# Reading a minibinder interface on a DUF6985 protein

An arginine sits on a loop of the target, just beyond a strand that carries a tryptophan. Its long side chain offers a binder both a positive charge to pair with and a hydrocarbon stem to lean on. The target is a bacterial DUF6985 domain-containing protein, possibly just one domain of it, and the binder is a 91-residue minibinder.

Target sequence: MFGLFETEDFKHPTLGVFRWVRGCWRGEMALPNGSVVPLIIGGTRKGPDHAALRHAENFGPDLKSVEAQLMHELFEHYEPYAEAARQGEIEASGFPQVHNGSEALGMAEVEAVVVVELDRALATEVCYRVPWDEEHTLGARFRGRNWVELCGSTLVP

Starting design: MKLLKKSKLYEKGGYGPRGQSYNPDYNYRAAIDDLIELEVAKKKIKELAKKNPEYVKFLKELKELLKKFPEKYRKEYEEEIDKLIKKYEKQ

Backbone model:
């Protein structure tokens, strides 16, 4: 909120600079593949939640620890679309051919990483675009190293 | 494009069209920020001298408008508004 409240940027030694924009602290995260995506951190105008920042710092190992479940959940999400394509309920030409969870994850593209409160506890959400669902960005949610859910929507637009 | 069978797709998680989110904490915080930004622009508050009595009056009116939001989400804004009121009423 420019002009009424002075909310200074927050500088984190490893996560970089965050700005308070429309209800959240917004910065960037470099992924292992070299791409850079939005990193969205909960908190108040006084600053990001320190616990949320710690979860963001541990994003790589935490995501790795739930990767098998993530692969499983993405493939389960894919399967109804594939069945619909086989039954002629959707266009089958050019429909992605995915044979397992590893391939499902390999086709998923990260759009953002979000660390905010969900149901009174912090959760990390990785926002995925998948080639078999152009209508939804999927929210893969975990708390530290504990899987929570794959959701058909995301916590922060 | 033919619509997908939504009942099976909804069973895998939360619900919403692409780009929508249902998160009460975010939605209320974003809505409050949007309201304040709109009122600041509408009243040209950025150009108003902070010693002007109308500035304090605006702050008090803004606080009244925020009462439509749950206390959990408006409390931090009310605290900051109260600090501004206290600061500029003494000038």
């Amino acid at each position: 909120m420019f002009g009424l409240f002075e909310t200074e940027d927050f500088k984190h030694p490893t996560l970089g600079v965050f700005r308070w924009v429309r209800g959240c602290w917004r910065g960037e995260m470099a992924l292992p593949n070299g791409s850079v995506v939005p990193l969205i951190i909960g908190g108040t105008r006084k600053g990001p939640d320190h616990a949320a920042l710690r979860h963001a710092e541990n994003f790589g190992p935490d995501l790795k620890s739930v990767e098998a479940q993530l692969m499983h959940e993405l493939f389960e999400h894919y399967e109804p679309y594939a069945e619909a394509a086989r039954q002629g309920e959707i266009e089958a030409s050019g429909f992605p051919q995915v044979h397992n969870g590893s391939e499902a994850l390999g086709m998923a593209e990260v759009e953002a990483v979000v660390v905010v409160e969900l149901d009174r506890a912090l959760a990390t959400e990785v926002c995925y675009r998948v080639p078999w669902d152009e209508e939804h960005t999927l929210g893969a949610r975990f708390r530290g190293r504990n899987w929570v859910e794959l959701c058909g929507s995301t916590l922060v637009p | 494009m033919k619509l997908l069978k939504k009942s099976k797709l909804y069973e895998k998680g939360g619900y919403g069209p692409r780009g929508q989110s249902y998160n009460p904490d975010y939605n209320y915080r974003a809505a409050i920020d949007d309201l304040i930004e709109l009122e600041v622009a509408k009243k040209k508050i950025k150009e108003l001298a902070k010693k002007n009595p109308e500035y304090v009056k605006f702050l008090k009116e803004l606080k009244e408008l925020l009462k439509k939001f749950p206390e959990k989400y408006r409390k931090e804004y009310e605290e900051e508004i109260d600090k501004l009121i206290k600061k500029y009423e003494k000038q």

Every structure and every effect on binding described here comes from computation, with no experiment behind it.

The arginine is target R22. In the starting model, binder helix 2 lies across it, with Y26, A30, D33 and D34 all in contact. Binder helix 4 meets target F5 and R45, helix 1 meets target Y81, and the loop after helix 1 runs past target H136 and L155. Each mutant is made from the running best, initially the starting design, and compared with it.

## The helices facing Y81, R22 and R45

The mutant L4M, D34E, E76Q ranks worse. In the starting design, binder L4 rests against target Y81, binder D34 forms a salt bridge with target R22, and binder E76 hydrogen-bonds to the backbone of target R45. The substitutions look mild, yet the mutant cannot be placed reliably on the target, so there are no new contacts to read. Any of the three could be responsible.

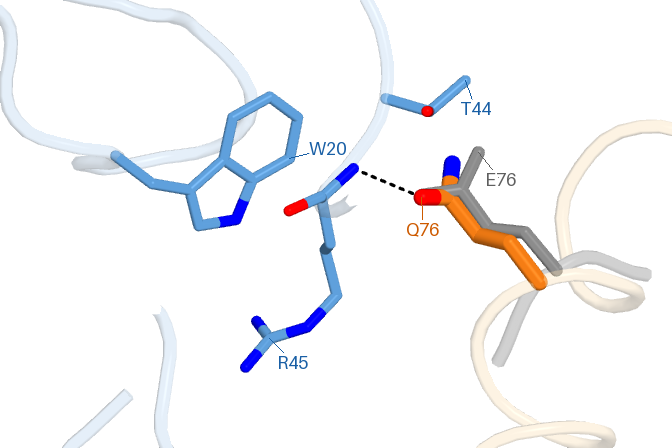
Binder E76Q near target W20, T44 and R45, with the old side chain in gray, the new one in orange and target residues in blue. In every panel, a dashed line is a polar contact in that particular model; the text counts only contacts that most of the models share.

Combining K5Q, K12Y and E79K leaves predicted binding about the same. Binder Y12 gives up the salt bridge that K12 makes with target E76, and binder K79 loses a faint contact with target K46. Meanwhile, binder Q5 grazes target E89 and binder I36 reaches target F2. Either that salt bridge is worth little or the gains offset it, and the starting design stays.

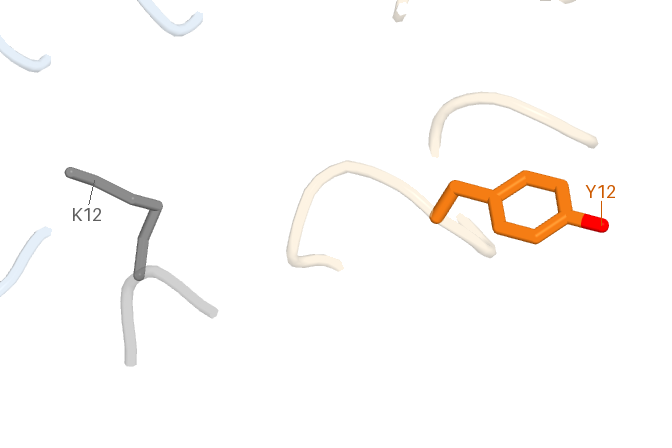
Binder K12Y, with the old binder laid onto the new pose and no target residue close enough to draw.

K5M, E76D and Y77F together come out behind in the prediction. Binder K5 has no steady partner, but E76 bonds to the backbone of target R45, and Y77 lies against target F5 and R45. Aspartate shortens the reach of position 76, and phenylalanine removes the hydroxyl at 77. Either could unsettle this corner, though the mutant's position is too uncertain to tell.

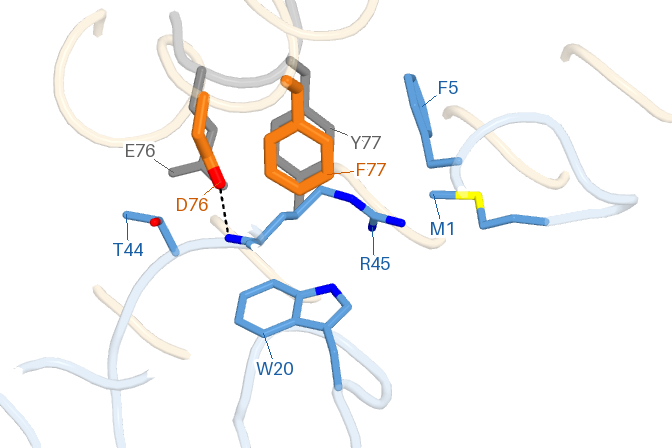
Binder Y77F and E76D with target M1, F5, W20, T44 and R45.

The set L4K, L9Q, G13N is predicted to diminish binding. Both binder leucines lean on target Y81, while binder G13 only brushes target C151. No dependable model of the complex emerges. Putting polar side chains against an aromatic ring plausibly costs hydrophobic contact, although the glycine substitution may contribute.

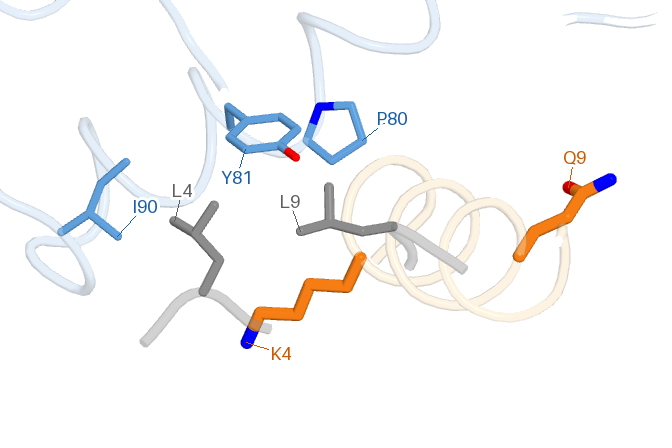
Binder L4K and L9Q, laid onto the earlier design's pose, with target P80, Y81 and I90.

Pairing L9M with D34N also ranks worse. Methionine keeps binder position 9 hydrophobic but changes the shape offered to target Y81. Asparagine keeps roughly the shape of binder D34 but removes the charge that pairs with target R22. The lost salt bridge is a reasonable suspect, but the placement is unreliable and neither substitution is tested alone.

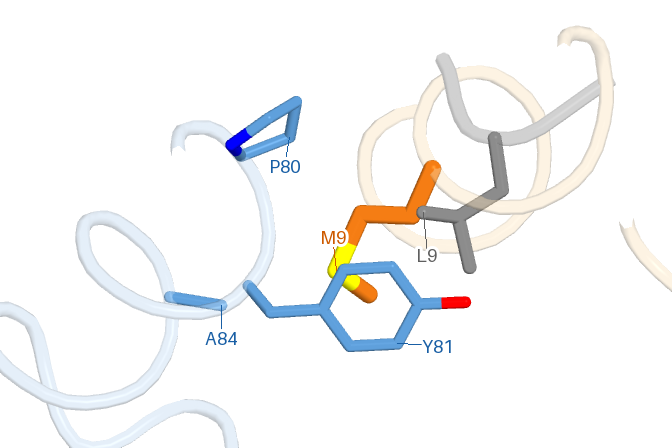
Binder L9M beside target P80, Y81 and A84.

On its own, Q20W comes out behind in the prediction. Binder Q20, in the loop, makes only glancing contact with target T154, and with tryptophan there the binder finds no well-defined position. A bulky ring may crowd the target or disturb the loop. Light contact does not guarantee spare room.

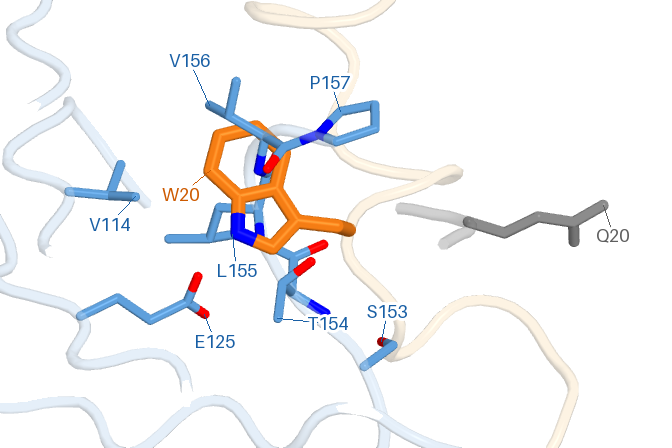
Binder Q20W, laid onto the earlier design's pose, with target V114, E125 and S153 through P157.

## The surfaces around F5, L4 and R22

The single substitution E80L ranks far better and becomes the running best. Binder position 80, on helix 4, sits against target F5 both before and after. A carboxylate is costly to shield from water and gets little back from a phenyl ring, whereas leucine offers a matching nonpolar surface, which probably explains the gain.

The binder also shifts. Its Y26 reaches target G23, and its E76 bonds to the backbone of target K46. Binder R18 moves away from the like charge of target R129 but loses its hydrogen bond to T137, and binder S21 loses one to the backbone of target L155.

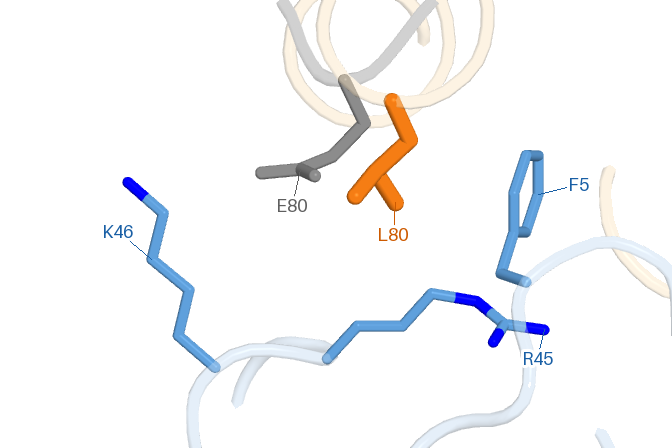
Binder E80L with target F5, R45 and K46.

With G13E and L80E, the design falls far behind in the prediction. Binder G13 only skims target G152 and S153, while L80 covers target F5. The mutant has no trustworthy placement. Restoring glutamate at 80 undoes the previous gain, which could account for the drop without any help from position 13.

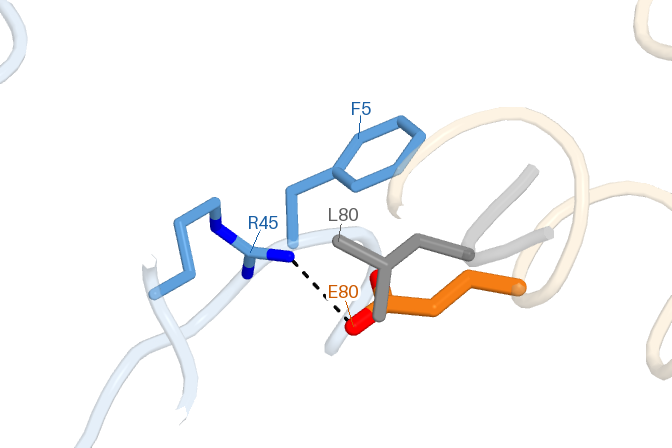
Binder L80E next to target F5 and R45.

L9Y with V40E is predicted to diminish binding sharply. In the running best, binder L9 fits against target P80 and Y81, and binder V40 against target L4. Tyrosine adds bulk at the first spot, and glutamate brings a charge to the nonpolar second. Both are plausible liabilities, and the model settles on no clear arrangement that would separate them.

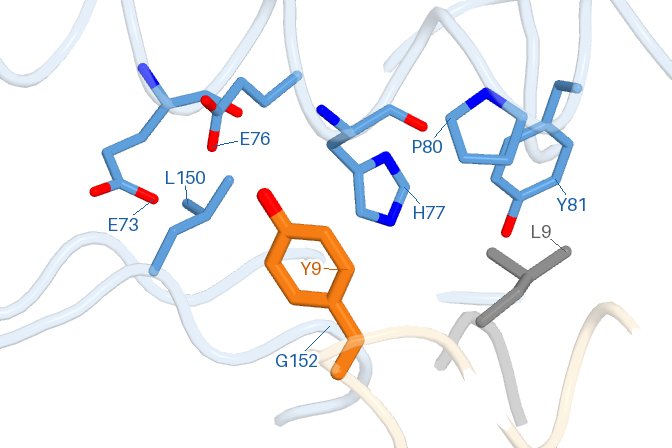
Binder L9Y, laid onto the earlier design's pose, with target residues including H77, P80, Y81 and L150.

A30L alone ranks far worse. Binder A30 presents just a methyl group to target R22, between Y26 and D34 on helix 2. With leucine there, the complex is no longer modelled with confidence. The likely inference is that the helix lies too close to the arginine to admit a larger side chain.

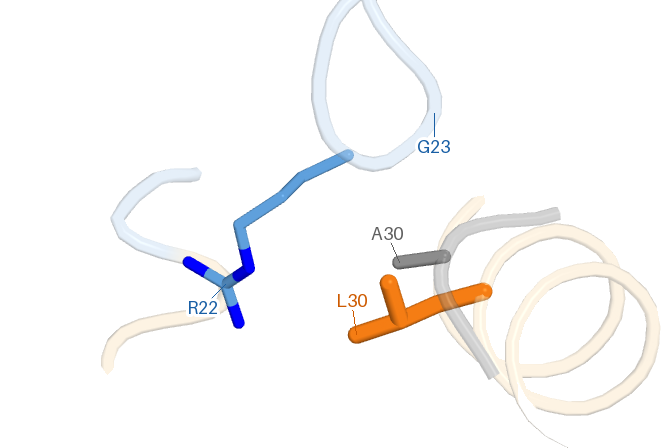
Binder A30L facing target R22 and G23.

Another single substitution, L62Q, comes out far behind in the prediction. Binder L62, on helix 3, has only marginal contact with target L4, yet the mutant cannot be positioned convincingly. So small a contact does not explain the loss. Perhaps the leucine supports the binder's own helical bundle, where a polar amide would fit poorly.

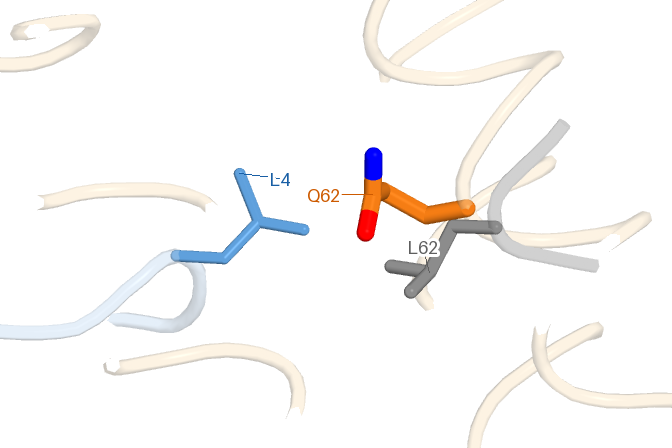
Binder L62Q near target L4.

## The loop along S153 and the neighbouring helix 1

G16L together with Y22D is predicted to boost binding, and this mutant becomes the running best. Binder G16 has no lasting contact, whereas L16 lies against target S153. Binder position 22 gives up a backbone hydrogen bond with target D119 and, as aspartate, just brushes S153.

The binder shifts again: its G14 backbone bonds to target S153, its Y15 bonds to target H77, and its L4 returns to target Y81, while its Y26 leaves target G23. A better-seated loop may be the benefit, but the two substitutions share the credit.

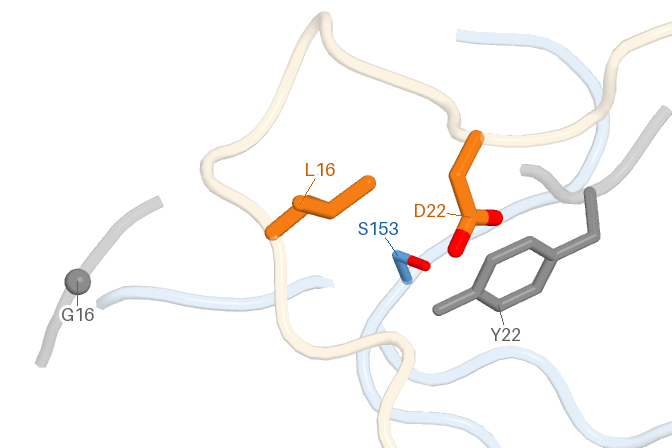
Binder G16L and Y22D with target S153, the old binder laid onto the new pose.

The mutant L4F, A30P ranks far worse. Binder F4 fails to keep the leucine's contact with target Y81. Binder P30 still touches target R22, but proline lacks the backbone NH that a helix needs and may distort helix 2. The pose moves, bringing binder L16 against target H77, L150 and C151. The new hydrogen bonds from binder G14 and Y15 disappear, as does the contact between Y15 and target H136.

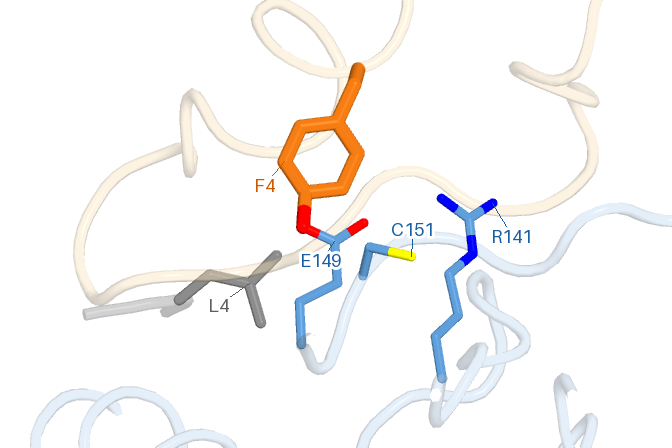
Binder L4F with target R141, E149 and C151, the old binder laid onto the new pose.

K2R makes no real difference to the ranking and is not kept. Binder K2 grazes target E135, and the arginine finds no regular partner. Elsewhere, a salt bridge between binder K72 and target E117 lapses, apparently at little cost.

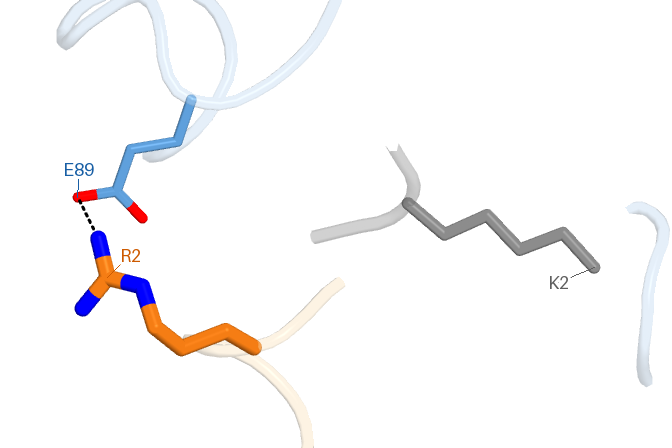
Binder K2R and target E89, the old binder laid onto the new pose.

L16G, Q20E and E37D jointly come out behind in the prediction. Glycine at binder position 16 trades firm contact with target S153 for light touches on H136, G152 and S153. Binder E20 skims target T154 and P157 just as Q20 does, and D37 loses a faint contact with target M1.

Binder D22 gains a salt bridge with target R141 and a hydrogen bond to S153, and binder N23 switches its bond from the backbone of target L155 to that of E117. However, binder S21 lets go of target T154, and binder L4 of target Y81. The result is consistent with a useful role for L16, without isolating it.

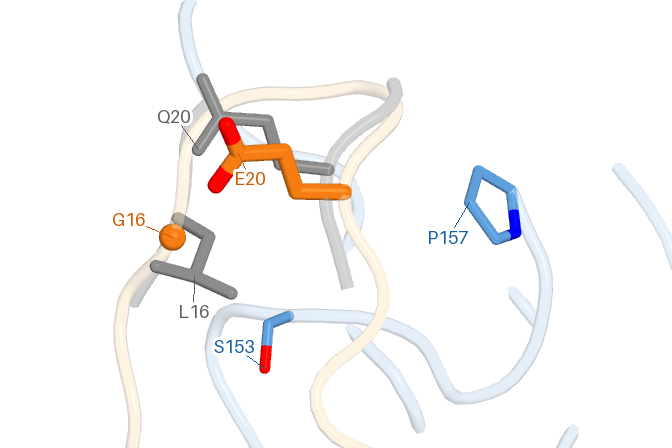
Binder L16G and Q20E with target S153 and P157.

Combining L9A with L80E is predicted to diminish binding greatly. In the current pose, binder L9 nestles against target H77, L150 and C151, and L80 against target F5. Alanine shrinks the first contact and glutamate puts a charge back into the second, so two nonpolar patches probably suffer at once. The mutant yields no reliable pose to confirm this.

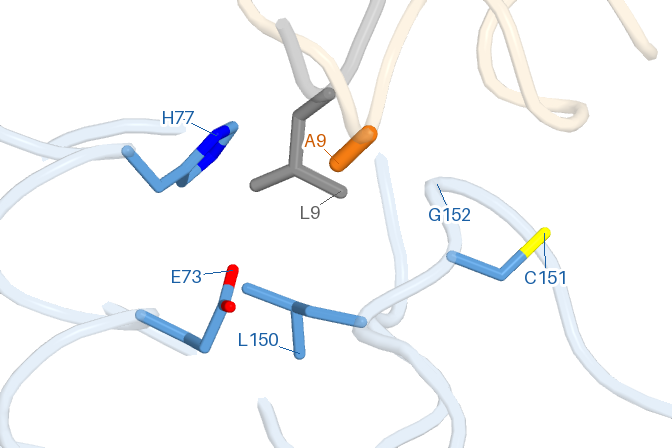
Binder L9A with target E73, H77, L150, C151 and G152.

## The polar contacts near W20, R45 and P157

The mutant K2R, G13K, D33E comes out ahead in the prediction and becomes the running best. Binder R2 now forms a salt bridge with target E91, while K13 has no consistent contact. Binder E33 keeps the aspartate's hydrogen bond to target W20, its contact with R22 and its salt bridge with R45. It drops a bond to the backbone of target G23 but also rests against W20, perhaps thanks to its extra methylene.

Elsewhere, binder Y10 meets target Y81 as binder L4 leaves it, and binder R18 makes a backbone bond with target E135. Binder A30 parts from target R22, the bridge from binder K72 to target E117 goes, and binder K83 approaches the like charge of target K46. Since K2R alone is neutral, the gain seems to need at least one of the other substitutions.

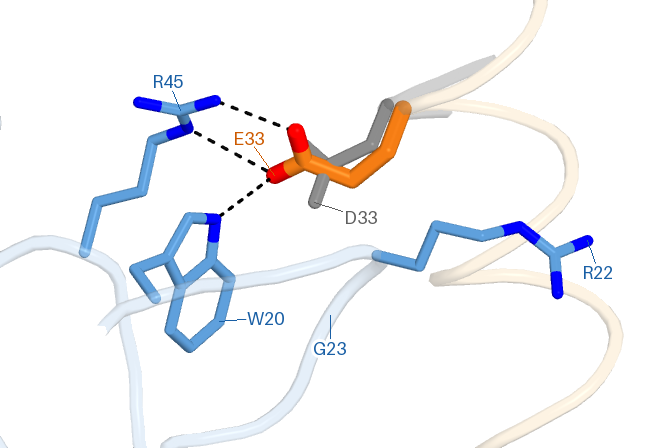
Binder D33E among target W20, R22, G23 and R45.

Q20E with K44N ranks about level, so the running best stands. Binder position 20 brushes target S153, T154 and P157 with either side chain, and position 44 has no steady partner in either form. Binder F58 loses contact with target L4. The apparent tolerance of Q20E suggests that the earlier loss with L16G, Q20E and E37D owes more to the other two substitutions.

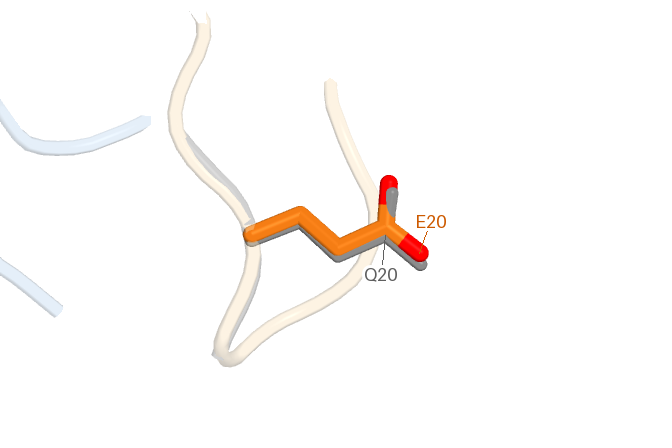
Binder Q20E, with no target residue near enough to be drawn.

## The interface as a whole

The best design carries K2R, G13K, G16L, Y22D, D33E and E80L. It ranks far better than the start, and its interface is predicted with confidence.

Final design: MRLLKKSKLYEKKGYLPRGQSDNPDYNYRAAIEDLIELEVAKKKIKELAKKNPEYVKFLKELKELLKKFPEKYRKEYEELIDKLIKKYEKQ

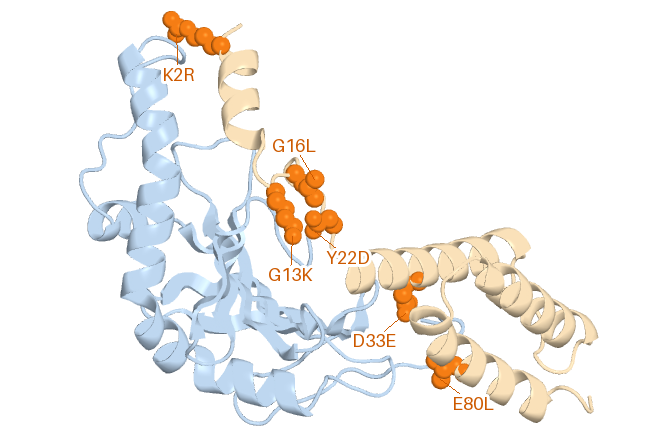
The final complex, with the target in pale blue, the binder in pale orange and side chains that differ from the start as orange spheres.

The predictions favor a nonpolar cover for target L4 and F5, supplied by binder I36, Y55, F58, L59, L80, I81 and L84. Leucine in place of glutamate at 80 is the best-isolated gain. Nearby, binder L62 is worth keeping despite its slight contact.

Around target W20, R22 and R45, the favored binder offers Y26 and acidic side chains at 33, 34 and 76, with a small alanine at 30. At target Y81, it presents L9 and Y10. Every mutant that changes binder L9 or D34 ranks worse, though always alongside other substitutions.

Along target H136 and G152 through P157, the modelled loop combines backbone hydrogen bonds with side-chain contact from binder Y15, L16, R18, S21 and N23. Binder R2 adds a charge pair with target E91, whose own value is uncertain. The predictions argue against an acid at binder position 80, a polar residue at 62, tryptophan at 20, and leucine or probably proline at 30.